# Mutating a minibinder against a Knr4/Smi1-like domain-containing protein

The target is a Knr4/Smi1-like domain-containing protein: MPRPLTEAEVVEAEAELGVTFPSEYRHYLLQGSPDAAVEQLEKTENGWWWAGNSMKRRDLLSLPFPHPDTYEDADDEFCRRLPRAEDYADEDAFSESMTSWNTAYWDFDERKTAGSFVATEHGCGFATLLVITGPFAGTLWWDGRATSGVIIPLSLDHAGGARPVTFGEWLGRDSWDLLPPGWGRA

The starting minibinder: MRKRSPRWRVFKFLLRFYRENEFENDDDFVRKALKKIDELNSVFTNPFTDEELELLRVYAFFFPKLIKKR

Folding the sequences together gives this model.
């Protein structure tokens, strides 16, 4: 079981990462909890980072987590601009366009989880995200891009506006129980 | 609305799967993609609509050719 961090370690991590941890999560780091399945914040030879988060970009952590509604139109624009082979006479021109499109879409898609880290991996590519940066700091979201292509809040009240749960509300709960009705394990 | 496009959702699934995994060749991609779809169906209640499942099985066969120069 990982040990709690010291205040000095938390201060060092916040300074290195360029963030201020949400208060409930910061308290969790200092006290620990054997009941939480939260990826460990640890100091490696490459600095402070979370276990299981090696594929996430460190430079995006200090940027605000975007509400999914803010990028849905842009996502559709990427769909509309997908290069089509029949529009190019030259095979090299098509390949260059596709490479450029794919590079841009990859960067765009990575930014959908800016300001957050993977707190729990659920298998099959699903994850629970804890938001660190922006107006949703301290709340938990479901990364459902493995099938649905969407990120949604984890919530106690999906019928009443789907307010994302706070870290305190989420601790000791199963993320699967915080999904909309009809979303869940078979 | 654009989020209701089964073709775009299917393309995004295959693109993400392609980016996050390694494949020996196009046939290996198809086999692993179809296996992944079956795995998701066994874990989740209705992860895909019937239309999306049909598109996934069709698109998996030629997805590598769609995104590569060949």

All structures and binding outcomes here are computed predictions, not measurements.

## Design 1: T45V

Q: The binder's loop residue Thr45 makes a backbone-to-backbone hydrogen bond with target Gly184. Does T45V favour or disfavour binding?

A: It is predicted to do neither, so the starting design remains the running best. Valine keeps the bond, which needs no particular side chain, and adds contact with target Ala186.

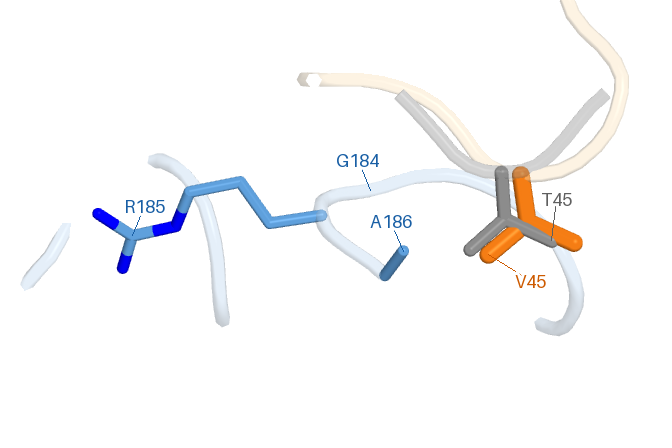
T45V beside target Gly184, Arg185 and Ala186, with the old side chain gray, the new one orange and target residues blue. Throughout, dashed lines are the polar contacts of just the one model drawn; the discussion ignores those that don't recur across predictions.

## Design 2: R2Q and R16P

Q: Binder Arg2, in a loop, forms salt bridges with target Glu72 and Asp73, while Arg16 in helix 1 pairs with target Asp109. Would R2Q with R16P be a gain or a loss?

A: A large predicted loss, with no reliable bound structure. Proline removes a charge and probably distorts the helix, though R2Q may contribute.

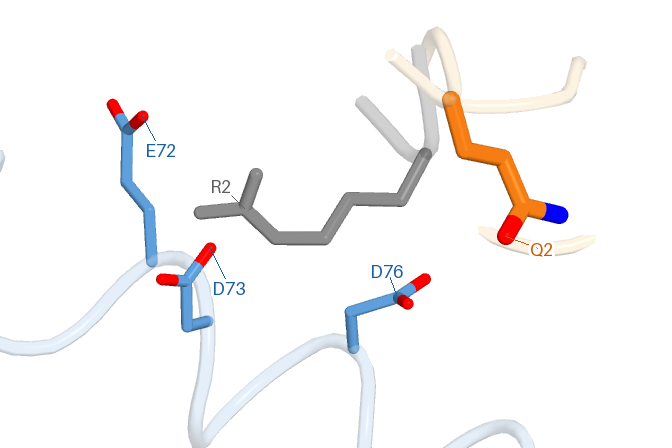
R2Q overlaid on the earlier pose, near target Glu72, Asp73 and Asp76.

## Design 3: T45Q

Q: Would T45Q, where the binder's backbone bonds to target Gly184, hurt its grip?

A: No, predicted binding holds steady. Glutamine keeps the same bond, again suggesting that the backbone is what matters here.

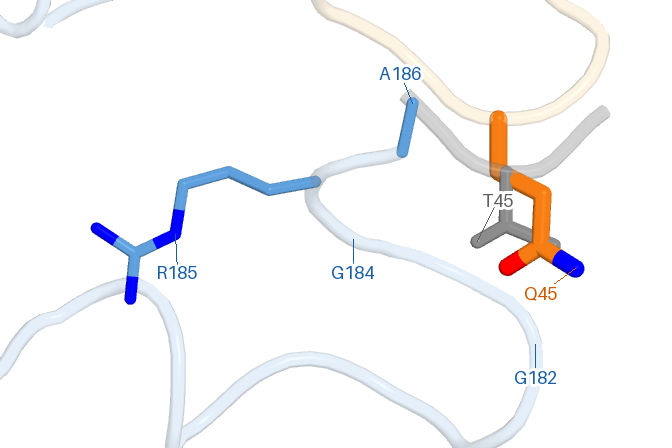
T45Q beside target Gly184, Arg185 and Ala186.

## Design 4: F13L and F44H

Q: Binder Phe13 in helix 1 touches target Ala146, and loop residue Phe44 rests against target Phe126, Trp176 and Gly184. Do F13L and F44H favour binding?

A: The prediction is about unchanged. Leu13 reaches target Ala146 and Thr147, while His44 only grazes the target and binder Arg2 loses target Glu72. The packing of Phe44 may be dispensable.

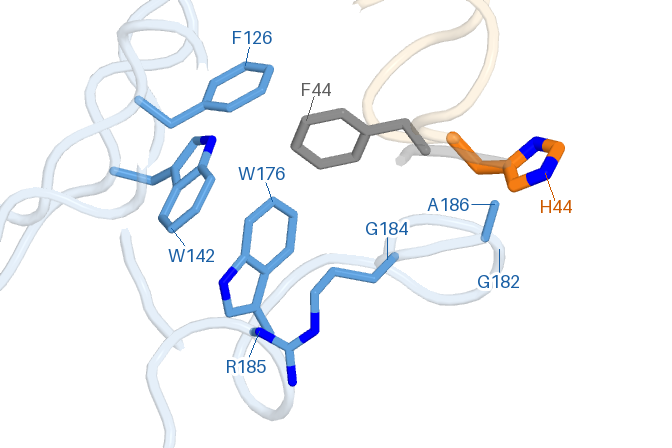
F44H near target Phe126, Trp176 and Gly184.

## Design 5: F13E and R16L

Q: In binder helix 1, Phe13 contacts target Ala146, and Arg16 contacts target Asp109 and Arg145. Is F13E with R16L a gain or a loss?

A: A large computed loss, leaving the binder's placement uncertain. Putting a charge at a hydrophobic contact and removing a salt bridge are both plausible causes.

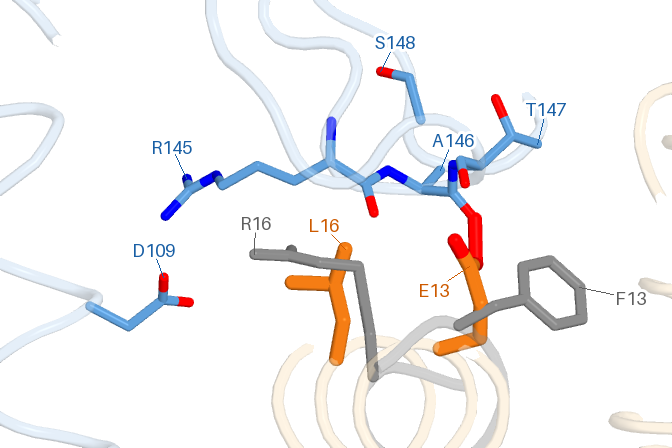
R16L and F13E with target Asp109, Arg145 and Ala146.

## Design 6: R19F and L66Y

Q: Binder Arg19 in helix 1 lies against target Trp106, and Leu66 in helix 3 brushes target Phe94 and Met98. Would R19F with L66Y hurt the grip?

A: Yes, predicted binding weakens. Phe19 adds target Asn102 and Tyr66 stays peripheral, but binder Trp8 loses its hydrogen bond to target Asp75 and its contact with Tyr105. Binder Arg9 also leaves target Ser148, so helix 1 may have shifted.

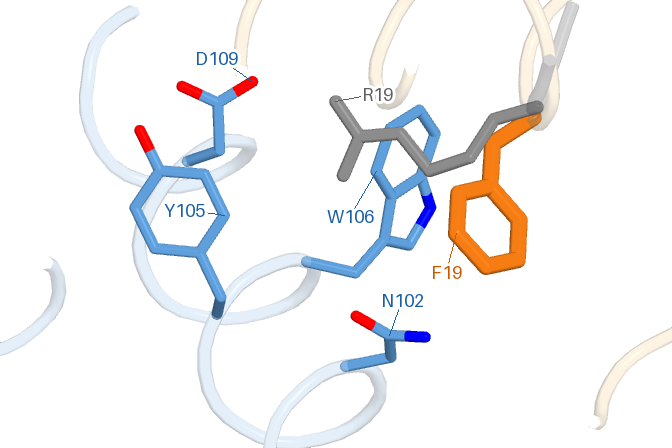
R19F near target Asn102, Tyr105 and Trp106.

## Design 7: R2M and E39D

Q: Binder Arg2 pairs with target Glu72 and Asp73, and Glu39 in helix 2 touches target Cys124. Do R2M and E39D favour or disfavour binding?

A: Neither, as modelled. Met2 has no lasting contact and Asp39 only skims target Cys124, suggesting that the Arg2 salt bridges contribute little.

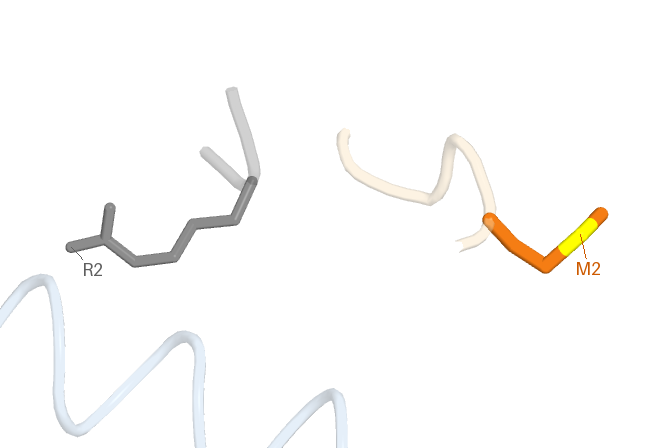
R2M with the old binder overlaid on the new pose and no target residue close enough to draw.

## Design 8: K69N

Q: Lys69, in the binder's tail, touches target Glu91 and Ser95 and forms a salt bridge with Asp92. Would K69N be a gain or a loss?

A: Neither one is predicted. Asn69 meets target Phe94 and Ser95, and binder Arg4 gains a salt bridge to target Asp75. The lost charge pair may be minor or compensated.

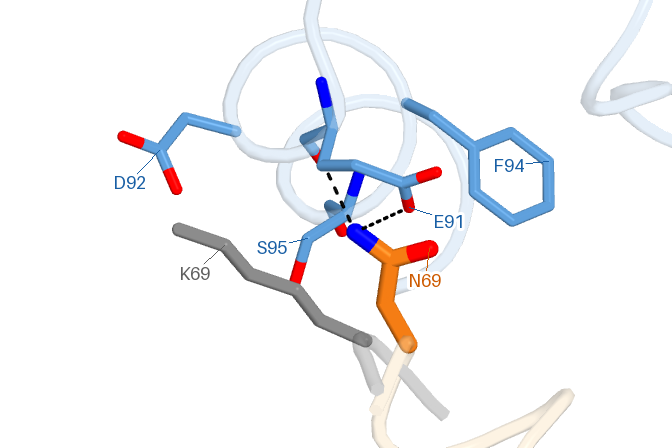
K69N beside target Glu91, Asp92, Phe94 and Ser95.

## Design 9: K3F and E39D

Q: The binder's loop residue Lys3 has no stable target contact, while Glu39 touches target Cys124. Would K3F with E39D loosen the grip?

A: Yes, modelled binding is weaker. Neither new residue holds a contact, and binder Trp8 loses its bond to target Asp75. E39D is tolerated alongside R2M, which casts suspicion on K3F, but local contacts don't explain why.

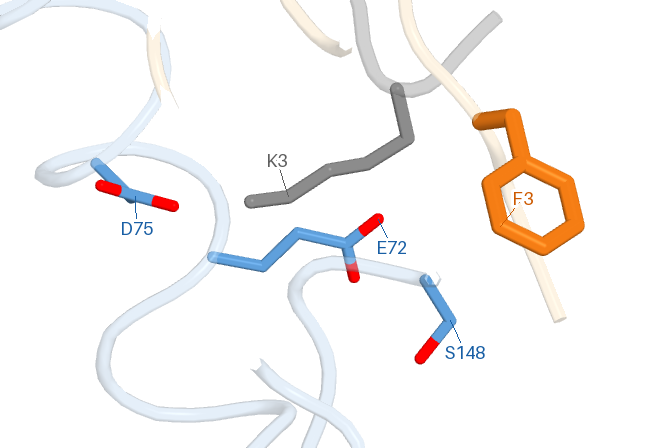
K3F with target Glu72, Asp75 and Ser148.

## Design 10: R16P and F48Q

Q: Binder Arg16 pairs with target Asp109, and loop residue Phe48 sits against target Thr147. Do R16P and F48Q favour or disfavour binding?

A: They strongly disfavour predicted binding, and no dependable pose emerges. Proline in the helix is again a likely cause, perhaps compounded by losing the Phe48 ring.

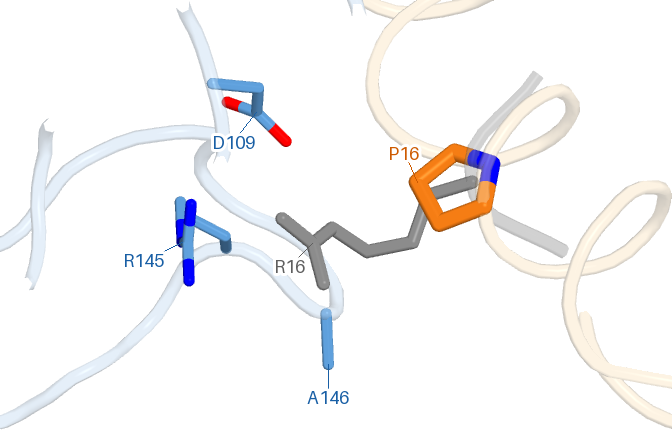
R16P overlaid on the earlier pose, near target Asp109, Arg145 and Ala146.

## Design 11: K12R and T45R

Q: Binder Lys12 in helix 1 forms a salt bridge with target Asp75, and Thr45 bonds to target Gly184. Is K12R with T45R a gain or a loss?

A: Neither, by the prediction. Arg12 preserves the charge pair and Arg45 the backbone bond, which likely explains the tie.

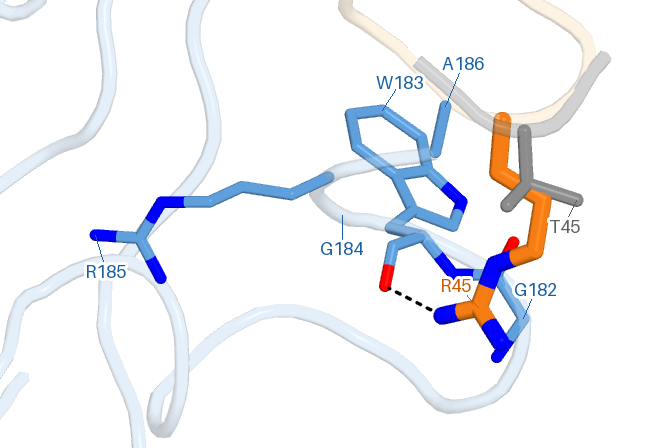
T45R near target Trp183, Gly184 and Arg185.

## Design 12: L15I and E39D

Q: Binder Leu15 in helix 1 nestles against target Trp101 and Tyr105, and Glu39 against target Cys124. Would L15I with E39D hurt the grip?

A: Yes, it is expected to weaken. Ile15 keeps only Trp101, Asp39 has no lasting contact, and the binder's Trp8 bond to target Asp75 and Arg9 contact with target Ser148 disappear. Isoleucine branches nearer the backbone and may fit less well, though its effect isn't isolated.

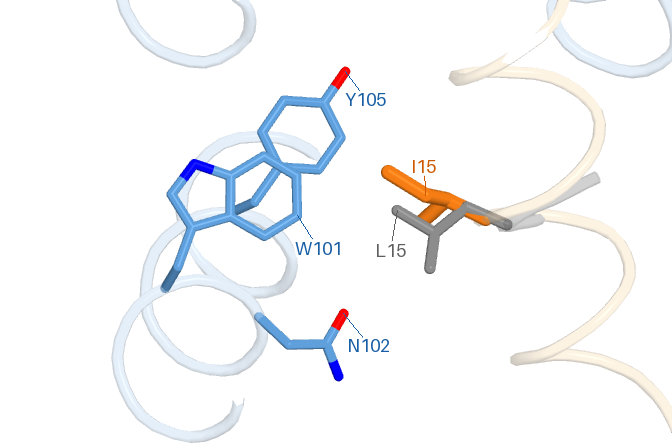
L15I beside target Trp101, Asn102 and Tyr105.

## Design 13: R9T and R16F

Q: In binder helix 1, Arg9 touches target Ser148, and Arg16 pairs with target Asp109 beside the like-charged Arg145. Do R9T and R16F favour binding?

A: No, they disfavour it in the prediction. Thr9 loses contact, and Phe16 lies against target Arg145 and Ala146 without the salt bridge. Binder Trp8, Leu15 and Lys36 also lose interactions, apparently outweighing new ones from Arg4 and Arg19.

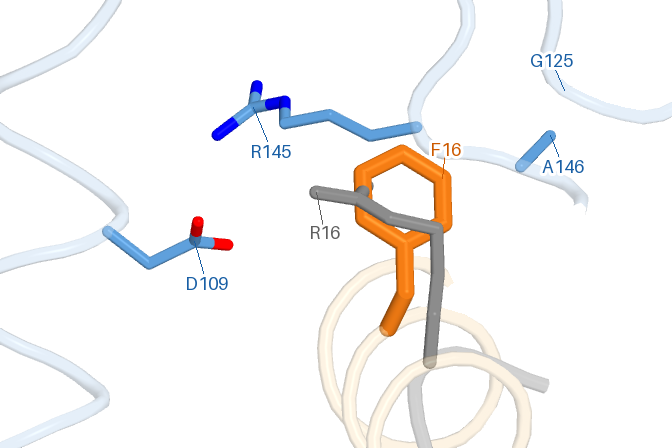
R16F near target Asp109, Arg145 and Ala146.

## Design 14: F13I and R16S

Q: Binder Phe13 touches target Ala146, and Arg16 reaches target Asp109 and Arg145. Would F13I with R16S be a gain or a loss?

A: A large predicted loss, with no trustworthy placement. Position 13 tolerates leucine, so the likelier cause is serine, which lacks arginine's reach and charge.

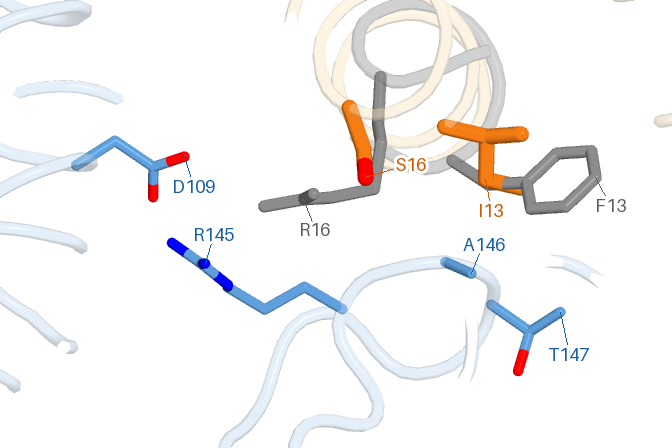
R16S and F13I with target Asp109, Arg145 and Ala146.

## Design 15: K36R and F44G

Q: Binder Lys36 in helix 2 hydrogen-bonds to the backbone of target Cys124, and Phe44 contacts target Phe126, Trp176 and Gly184. Would K36R with F44G hurt the grip?

A: No, predicted binding improves, and this becomes the running best. Arg36 still touches Cys124, while Gly44 hardly meets the target and binder Thr45 loses its backbone bond. Binder Lys12 and Phe13 gain target Ser148, and binder Leu40 replaces Phe13 against target Ala146. A more flexible loop may let the helices settle, but either mutation could be responsible.

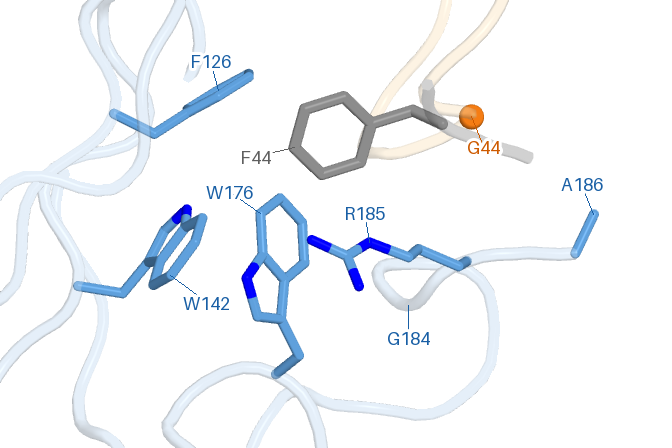
F44G near target Phe126, Trp176 and Gly184.

## Design 16: N46D

Q: In the running best, loop residue Asn46 only brushes target Thr147 and Gly149. Is N46D a gain or a loss?

A: A predicted gain, and it is carried forward. Asp46 hydrogen-bonds to target Thr147, plausibly because a carboxylate is a stronger acceptor than an amide.

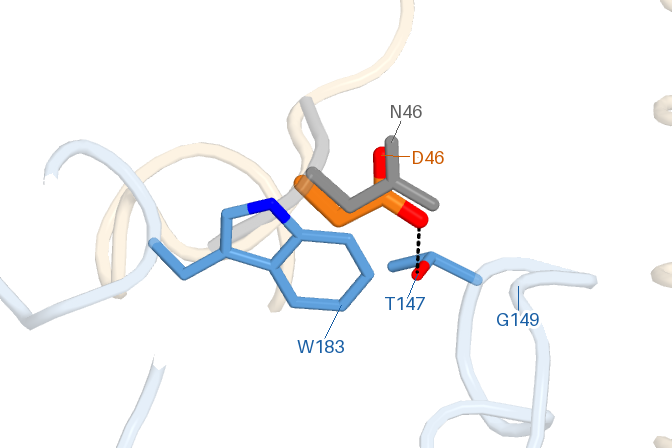
N46D beside target Thr147, Gly149 and Trp183.

## Design 17: W8Y and V43L

Q: Binder Trp8 in helix 1 bonds to target Asp75 and touches Cys79, Trp101 and Tyr105. Binder Val43 in helix 2 touches target Arg185. Do W8Y and V43L favour or disfavour binding?

A: They favour predicted binding, and both are kept. Tyr8 retains its partners, adding target Phe78 and a bond to the Asp75 backbone. Leu43 adds target Phe126, Trp176 and a backbone bond to Ala186, perhaps filling space vacated by binder Phe44. Elsewhere, binder Arg4 takes over from Arg2 at target Glu72, and binder Lys12 loses its salt bridge. Neither mutation can be credited alone.

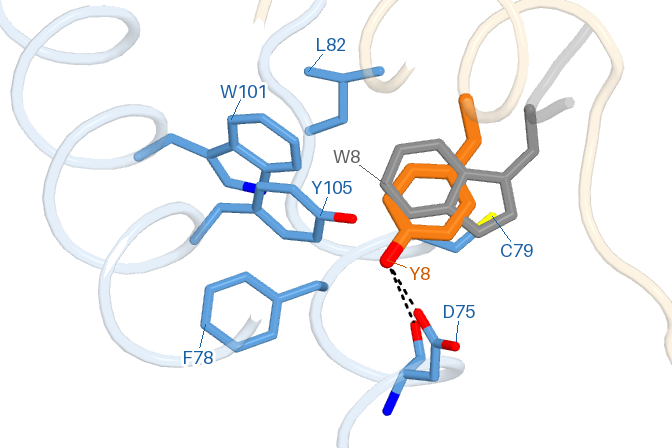
W8Y among target Asp75, Phe78, Cys79, Trp101 and Tyr105.

## The final design

Design 17 is the overall best. It carries W8Y, K36R, V43L, F44G and N46D, and is predicted to bind far better than the start, with a confidently modelled interface.

Its sequence: MRKRSPRYRVFKFLLRFYRENEFENDDDFVRKALKRIDELNSLGTDPFTDEELELLRVYAFFFPKLIKKR

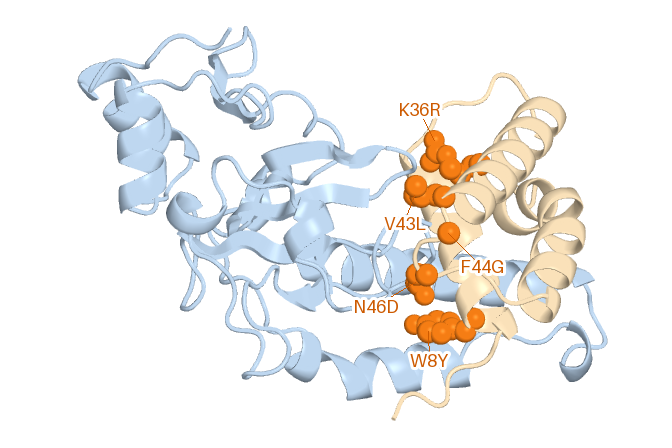
The final complex, with the target pale blue, the binder pale orange and mutated side chains as orange spheres.

## What this target wants from a binder

Along binder helix 1, the predictions favour an aromatic hydrogen-bond donor at position 8, facing target Asp75, Trp101 and Tyr105. They also favour leucine at 15 against target Tyr105, and arginine at 16 to pair with target Asp109.

In helix 2 and the following loop, they favour hydrophobic Leu40 and Leu43 around target Phe126, and aspartate at 46 to accept a bond from target Thr147. Arg36 and Gly44 are favoured as a pair. Binder positions 2, 45 and 69 tolerate the substitutions tried.

Above all, the predictions argue against replacing Arg16: every design that does so fares worse, although each carries a second mutation. They also caution against proline in helix 1 and against changes that disturb the bond from position 8 to target Asp75, which is missing in every weaker design that still has a reliable pose.